Minibinder mutations against a JAB domain-containing protein

Target, a JAB domain-containing protein: MKLIDTPIKLNFLKLITRLSLLNNCEICGLGVKNSLFFLKNIAPDKKTGFLVDPIDYFGIFNKSKIDFCFHSHPEGSCNPSSMDIEMSQNALIDFLIFSVRDKKFSLYNPVREETIYFSI

Starting minibinder, 63 residues: MKISPEDKEKFLRLLEFYAAISPKIRKLADELKNRFLEGVEKAEDPIEFKYELLRELKKAIEQ

Structure prediction before any mutation:
Amino acid sequence: MKLIDTPIKLNFLKLITRLSLLNNCEICGLGVKNSLFFLKNIAPDKKTGFLVDPIDYFGIFNKSKIDFCFHSHPEGSCNPSSMDIEMSQNALIDFLIFSVRDKKFSLYNPVREETIYFSI
Amino acid sequence: MKISPEDKEKFLRLLEFYAAISPKIRKLADELKNRFLEGVEKAEDPIEFKYELLRELKKAIEQ
């Protein structure tokens, strides 16, 4: 597997990996320049989906530029779903997805409409 | 100062983010965008106005 340079801080990737491996449900949150915010997943089925609480989202959004939204897939690949792509495109925010199964990340860029894949 | 065009666009995109969830949420998000655009410049507290709109969105998501 080829390591690709990514704009996301290694410490953020390590934290997402650690917390994803400790959970059997999808975790989610937001990344900003200097902070990673793990946020409540309010999806009806947290094992197969995620939704960030809009109150939590706005609280961060109101004070910071959001660099990416992240979530984990406990049992699936890190491929962005059609809903992931639509949500990313609608907000113009990168989506970072971690597969617990595969120990792999993807990063979807909605401006370039491209996905890169990497591991740490 | 009044809300900038950039801040308007950011809030509209926040609502659009959730619109992907379902046709029901898309319909509500579109209604909330209209209410936002019509009311935000007149709101006594623009930040609280935005929170009020997002509380409606959250309730609909949680149903």
């Amino acid at each position: 597997m080829k390591l690709i340079d990514t704009p996301i801080k290694l410490n953020f990737l390590k934290l997402i990996t650690r917390l994803s491996l400790l959970n059997n449900c999808e975790i989610c949150g937001l990344g900003v320049k200097n902070s990673l915010f793990f946020l409540k997943n309010i999806a009806p089925d947290k094992k197969t989906g995620f939704l960030v609480d809009p109150i939590d989202y706005f609280g961060i959004f109101n004070k910071s530029k959001i660099d990416f939204c992240f979530h984990s897939h406990p049992e699936g690949s890190c491929n962005p779903s059609s809903m992931d792509i639509e949500m990313s495109q609608n907000a113009l925010i990168d989506f970072l997805i971690f597969s617990v199964r595969d120990k792999k990340f993807s990063l979807y860029n909605p401006v370039r409409e491209e996905t890169i894949y990497f591991s740490i | 100062m009044k809300i900038s065009p950039e801040d308007k666009e950011k809030f509209l995109r926040l609502l659009e983010f959730y619109a992907a969830i379902s046709p029901k949420i898309r319909k509500l998000a579109d209604e909330l965008k209209n209410r936002f655009l019509e009311g935000v410049e007149k709101a006594e507290d623009p930040i609280e106005f935005k929170y009020e709109l997002l509380r409606e969105l959250k309730k609909a998501i949680e149903q």

The site included two helical stretches of the target. One presented P54, I55, Y57, F58 and F61, with I42, L51, V52 and the acidic D53 in loops nearby. The other presented M83, E86, M87, N90 and A91. Helix 1 of the starting binder reached both stretches, while helix 3 lay against the first and its neighbouring loops. Every structure here, and every gain, loss or lack of change, came from computation rather than measurement.

Mutations always refer to the binder. Each mutant was built on and compared with the current lead, initially the starting design.

1. F17M was predicted to be helpful and became the current lead. In helix 1, the phenylalanine had contacted target Y57, M87, A91 and F95. Methionine kept all but F95, while binder Y18 stopped packing against target V52. Since contacts were only lost, the gain may reflect a flexible side chain fitting this hydrophobic patch more comfortably than a rigid ring.

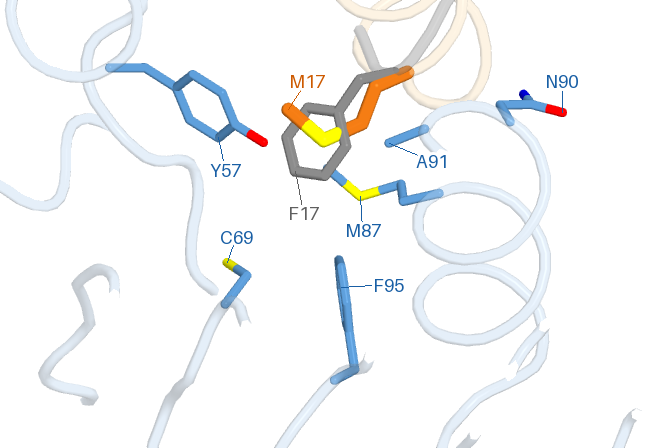
F17M with target Y57, M87, A91 and F95; close-ups show the old side chain in gray, the new one in orange and target residues in blue. Only one of the repeated predictions is pictured each time, with dashes for its possible hydrogen bonds; the text goes by what most predictions agree on, which may be fewer bonds.

2. R55Y+E62N left predicted binding about the same and was not kept. On helix 3, tyrosine rested against target I55, which arginine had only grazed, and position 62 stayed marginal to target I42. Binder I61 lost its contact with that isoleucine.

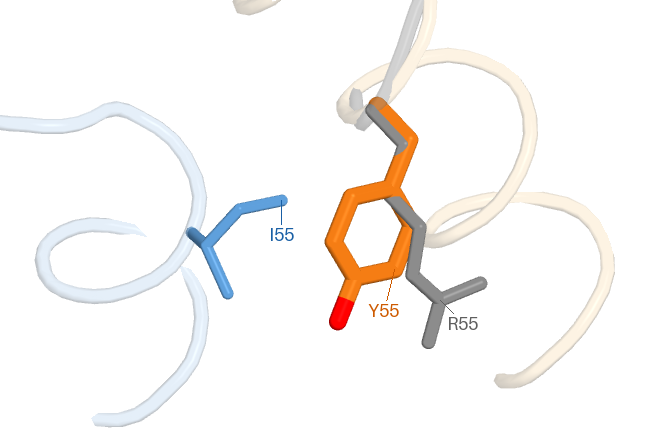
R55Y beside target I55.

3. K50E was predicted to be harmless, and the current lead stood. Lysine and glutamate at this helix 3 position both lay against target F58, suggesting that the contact did not depend on charge. Binder K10 also gained a hydrogen bond to the backbone of target F61, without evident benefit.

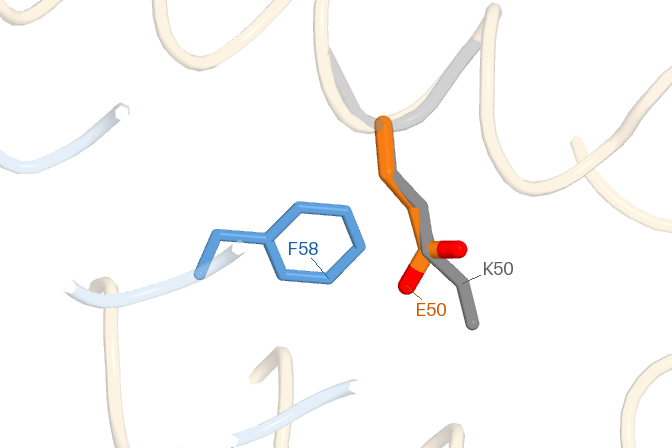
K50E beside target F58.

4. With Y18I, predicted binding was weaker, so tyrosine stayed. From helix 1 it had touched target P54 and hydrogen-bonded to the backbone of V52. Isoleucine kept target P54 and added L51, but its side chain cannot form a hydrogen bond. The extra hydrophobic contact apparently did not replace that polar anchor.

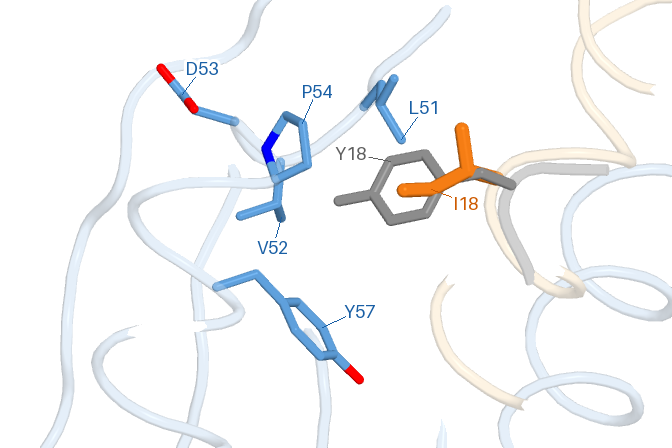
Y18I with target L51, V52, D53, P54 and Y57.

5. L14M+K50Q gave stronger predicted binding, and both mutations were carried forward. In helix 1, leucine had met target Y57, F58 and F61, whereas methionine met P54, Y57 and F58. Glutamine retained the lysine's contact with target F58. On helix 3, binder I47 newly reached target F58 and binder L57 reached target P54. The helices may have settled more closely around this patch, though neither mutation could be credited alone.

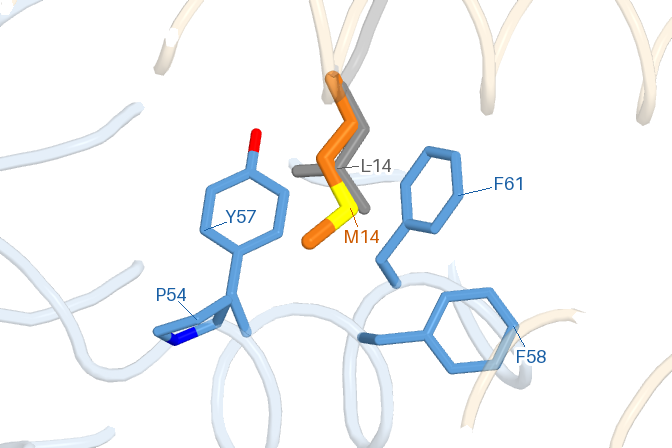
L14M among target P54, Y57, F58 and F61.

6. M17R+R55Q was predicted to be very harmful and was dropped. Arginine kept the methionine's contacts with target Y57, M87 and A91 and added a hydrogen bond to Y57, while glutamine at 55 made fuller contact with target I55. A likely cause of the loss was the cost of burying a charge among hydrophobic residues, which a hydrogen bond seldom repays, but M17R was not tested separately.

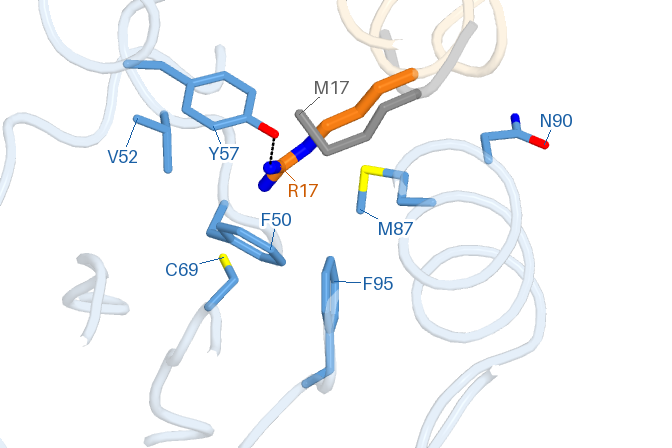
M17R with target V52, Y57, M87, N90 and F95.

7. K10Q made little difference to predicted binding and was not adopted. Glutamine in helix 1 leaned on target F61 as lysine had, so the positive charge seemed dispensable.

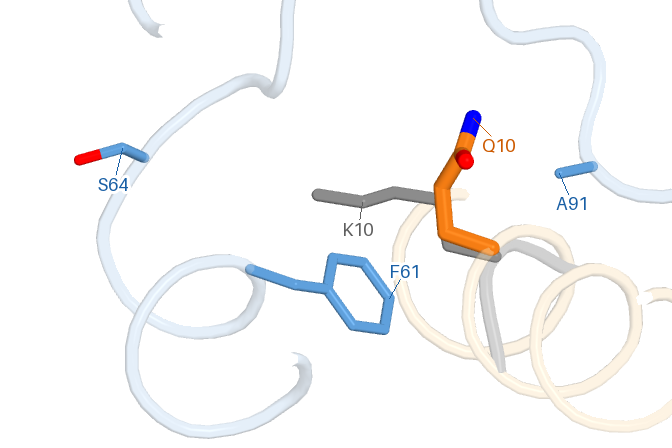
K10Q with target F61, S64 and A91.

8. I21A strengthened predicted binding and entered the current lead. Despite its smaller size, this helix 1 residue still touched target L51. Binder Y18 gained packing against target L51 and V52, and binder I61 also reached target L51. Removing a bulky, branched side chain probably let its neighbours approach the target loop.

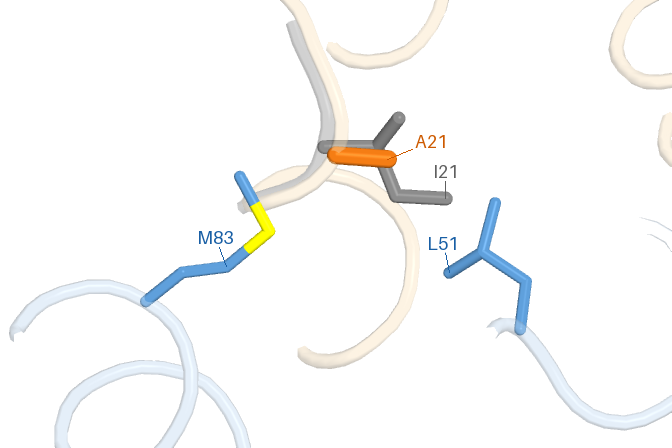
I21A with target L51 and M83.

9. For A20Q+A21V, predicted binding was weaker, and both alanines in helix 1 stayed. The larger residues kept the same partners, target E86 and L51 respectively. However, the backbone hydrogen bond from binder E16 to target N90 disappeared, as did the packing of binder Y18 against target V52 and a salt bridge between R26, on binder helix 2, and target E86. Added bulk at either position may have pushed the binder outward.

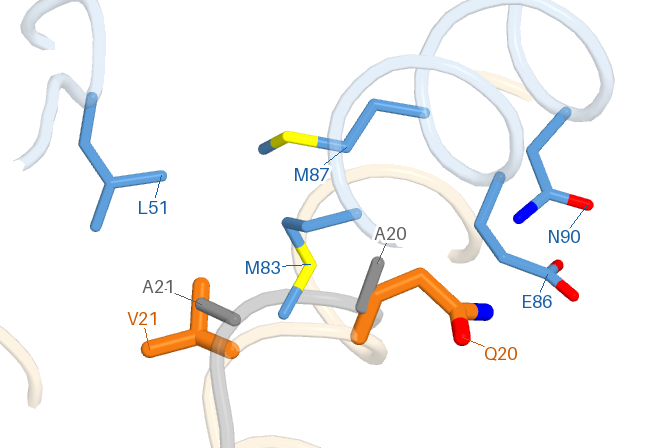
A20Q+A21V with target L51, M83, E86, M87 and N90.

10. K10N was neutral in the predictions, leaving the current lead in place. The shorter asparagine still reached the lysine's partner, target F61.

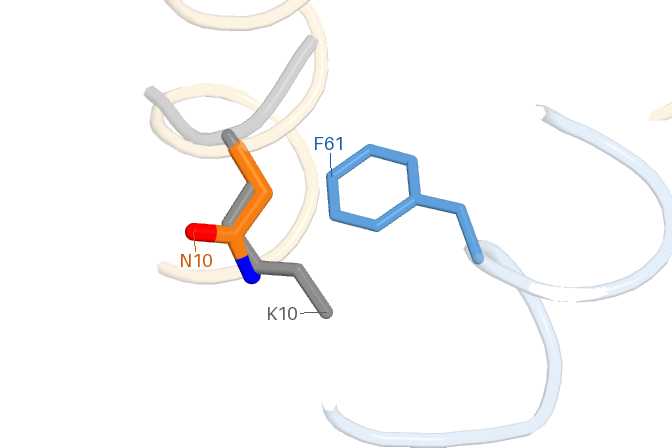
K10N beside target F61.

11. I47T was predicted to be harmless but was not retained. Isoleucine on helix 3 had rested against target F58, whereas threonine only brushed F58 and N62. That hydrophobic contact apparently contributed little.

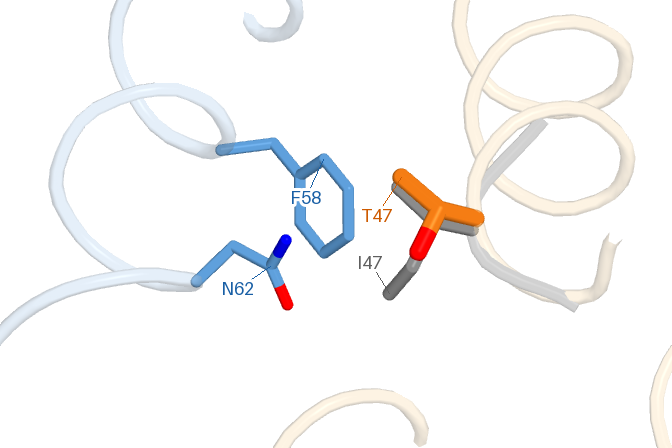
I47T with target F58 and N62.

12. Y18M weakened predicted binding and was discarded. Methionine touched target L51 and P54 but lost both the packing and the backbone hydrogen bond with V52. Binder A21, L57 and E62 also lost contact with target L51, P54 and I42, respectively. As with Y18I, hydrophobicity alone seemed a poor substitute for a ring bearing a hydroxyl.

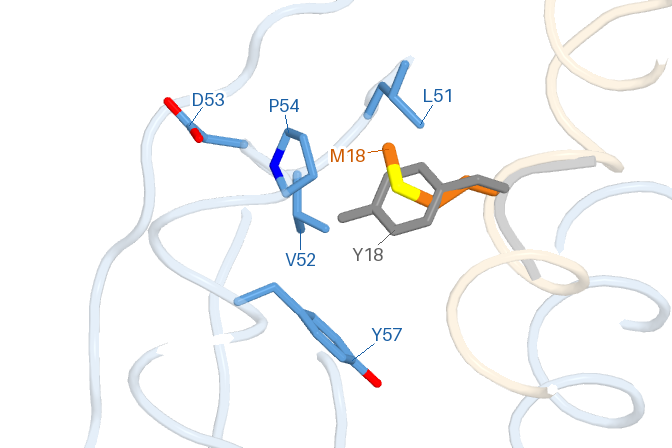
Y18M with target L51, V52, D53, P54 and Y57.

13. After Q50N, predicted binding was essentially unchanged, and glutamine stayed. The shorter amide preserved the contact with target F58. The hydrogen bond from binder K10 to the target F61 backbone appeared here too, again with no clear advantage.

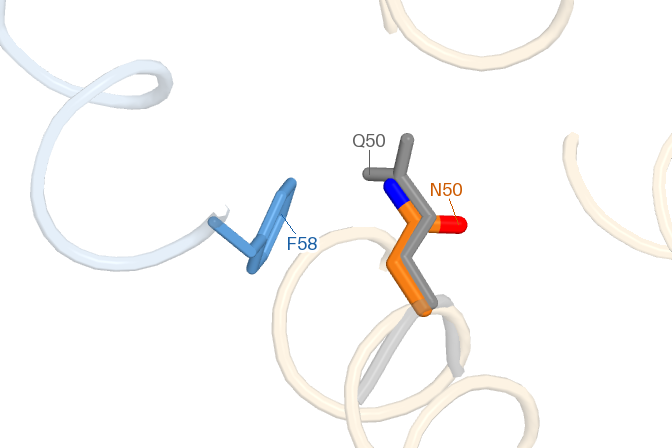
Q50N beside target F58.

14. A20V was predicted to be harmless and did not displace the current lead. Alanine had contacted target E86, and valine extended this to M83 and M87. There seemed to be room for a modestly larger residue, but no reward for filling it.

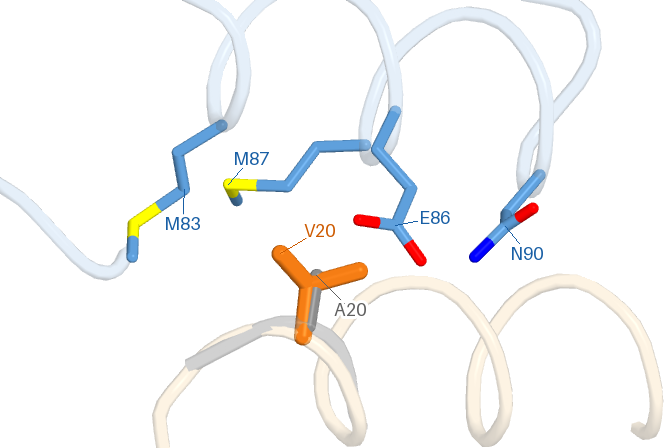
A20V with target M83, E86, M87 and N90.

15. M17F, a return to the starting residue, was predicted to be harmful, so methionine remained. The ring kept target M87 and A91 and regained F95, but lost Y57. This agreed with the first mutant and again suggested that methionine suited the shape of the patch better.

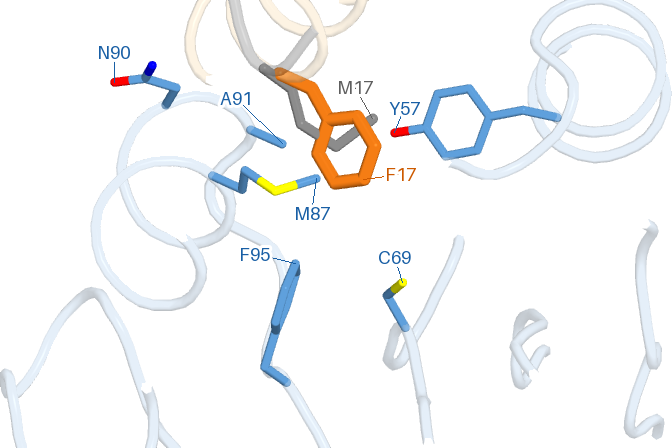
M17F with target Y57, M87, A91 and F95.

16. K10R+K58L had little net effect on predicted binding and was not carried forward. Arginine stayed against target F61 and added hydrogen bonds to the backbone of F61 and S64. On helix 3, leucine kept target P54 but gave up the lysine's salt bridge to D53. The effects may have cancelled, or both may have been small.

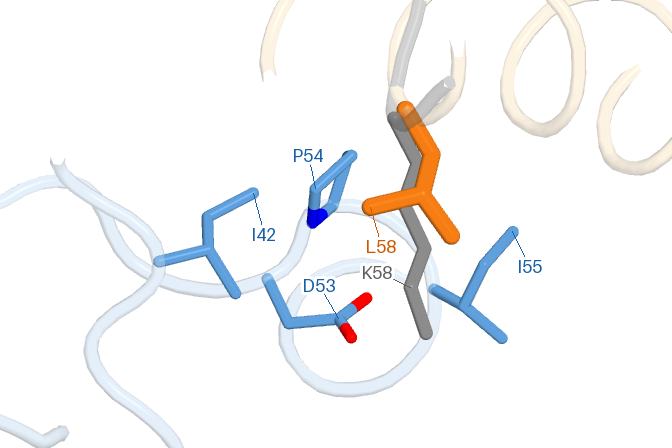
K58L with target I42, D53, P54 and I55.

17. E16Q was predicted to be neither helpful nor harmful, and glutamate stayed. Both residues, in helix 1, lay against target N90 and hydrogen-bonded to it through their own backbone, an interaction that needs no side-chain charge.

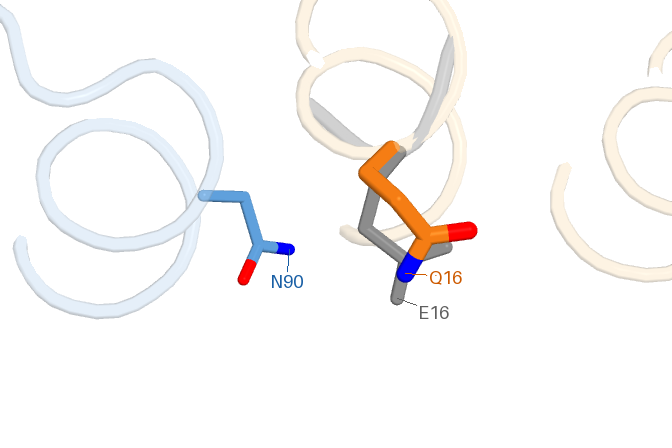
E16Q beside target N90.

18. A20G+K58Y made predicted binding weaker and was set aside. Glycine lost the alanine's contact with target E86 and only skimmed M83. Tyrosine touched target I42, D53 and P54 but could not keep the salt bridge. Glycine's tendency to destabilize helices, the missing charge pair, or both could have been responsible.

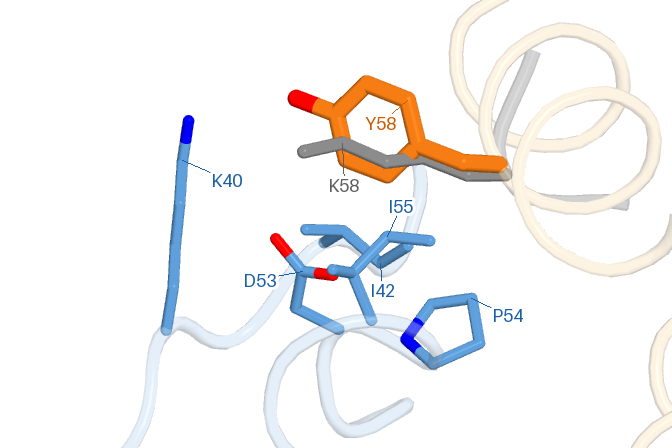
K58Y with target K40, I42, D53, P54 and I55.

19. A20R+K58R was predicted to be harmful and was not kept. Arginine at 58 preserved the salt bridge to target D53. Arginine at 20 made only glancing contact with target M83, E86 and N90, forming no salt bridge despite the nearby acid. The hydrogen bond from binder E16 to target N90 and the salt bridge from binder R26 to target E86 were lost, as with A20Q+A21V. This hinted that long residues at 20 were disruptive, although neither mutant isolated the effect.

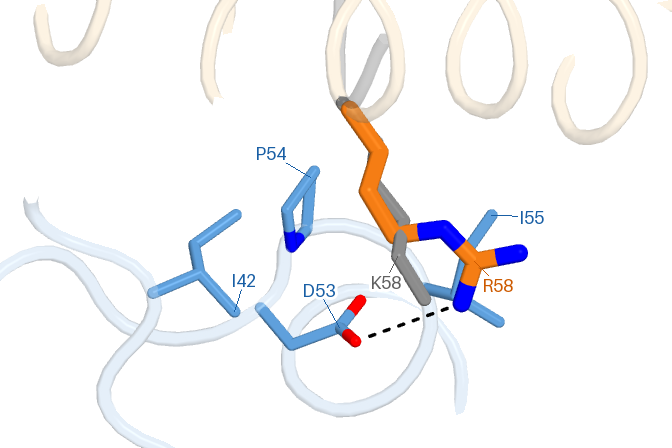
K58R with target I42, D53, P54 and I55.

The best design overall carried L14M+F17M+I21A+K50Q. Its predicted binding was far stronger than that of the start, and its interface was modelled with confidence.

Final sequence: MKISPEDKEKFLRMLEMYAAASPKIRKLADELKNRFLEGVEKAEDPIEFQYELLRELKKAIEQ

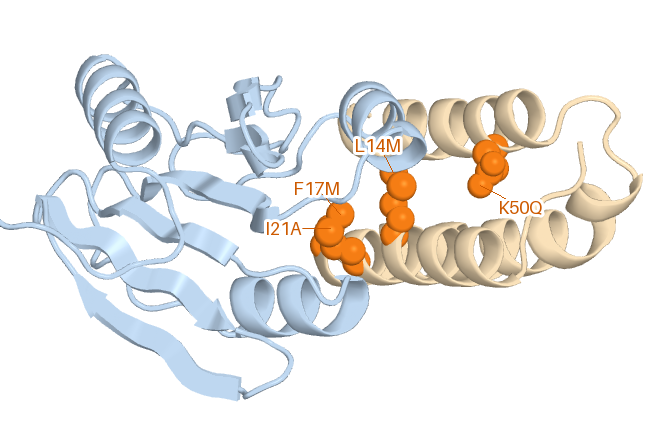
The final complex, with the target in pale blue, the binder in pale orange and side chains that differ from the start as orange spheres.

The predictions favored a largely hydrophobic interface carried by binder positions 14, 17, 18 and 21. They preferred methionine at 17 against target Y57, M87 and A91, tyrosine at 18 to bond with the target V52 backbone, and a small alanine at 21 beside target L51. Methionine at 14 was favored together with glutamine at 50. Binder F11, Y51 and L54 also covered target F58, but were never varied.

Binder positions 10, 16, 47 and 50 tolerated the polar replacements tried. Alanine or valine suited position 20, and nothing tested improved on lysine at 58, opposite target D53. The predictions argued against phenylalanine at 17, aliphatic replacements at 18 and bulk at 21. On the less direct evidence of paired mutations, they also disfavored arginine at 17 and either glycine or long side chains at 20.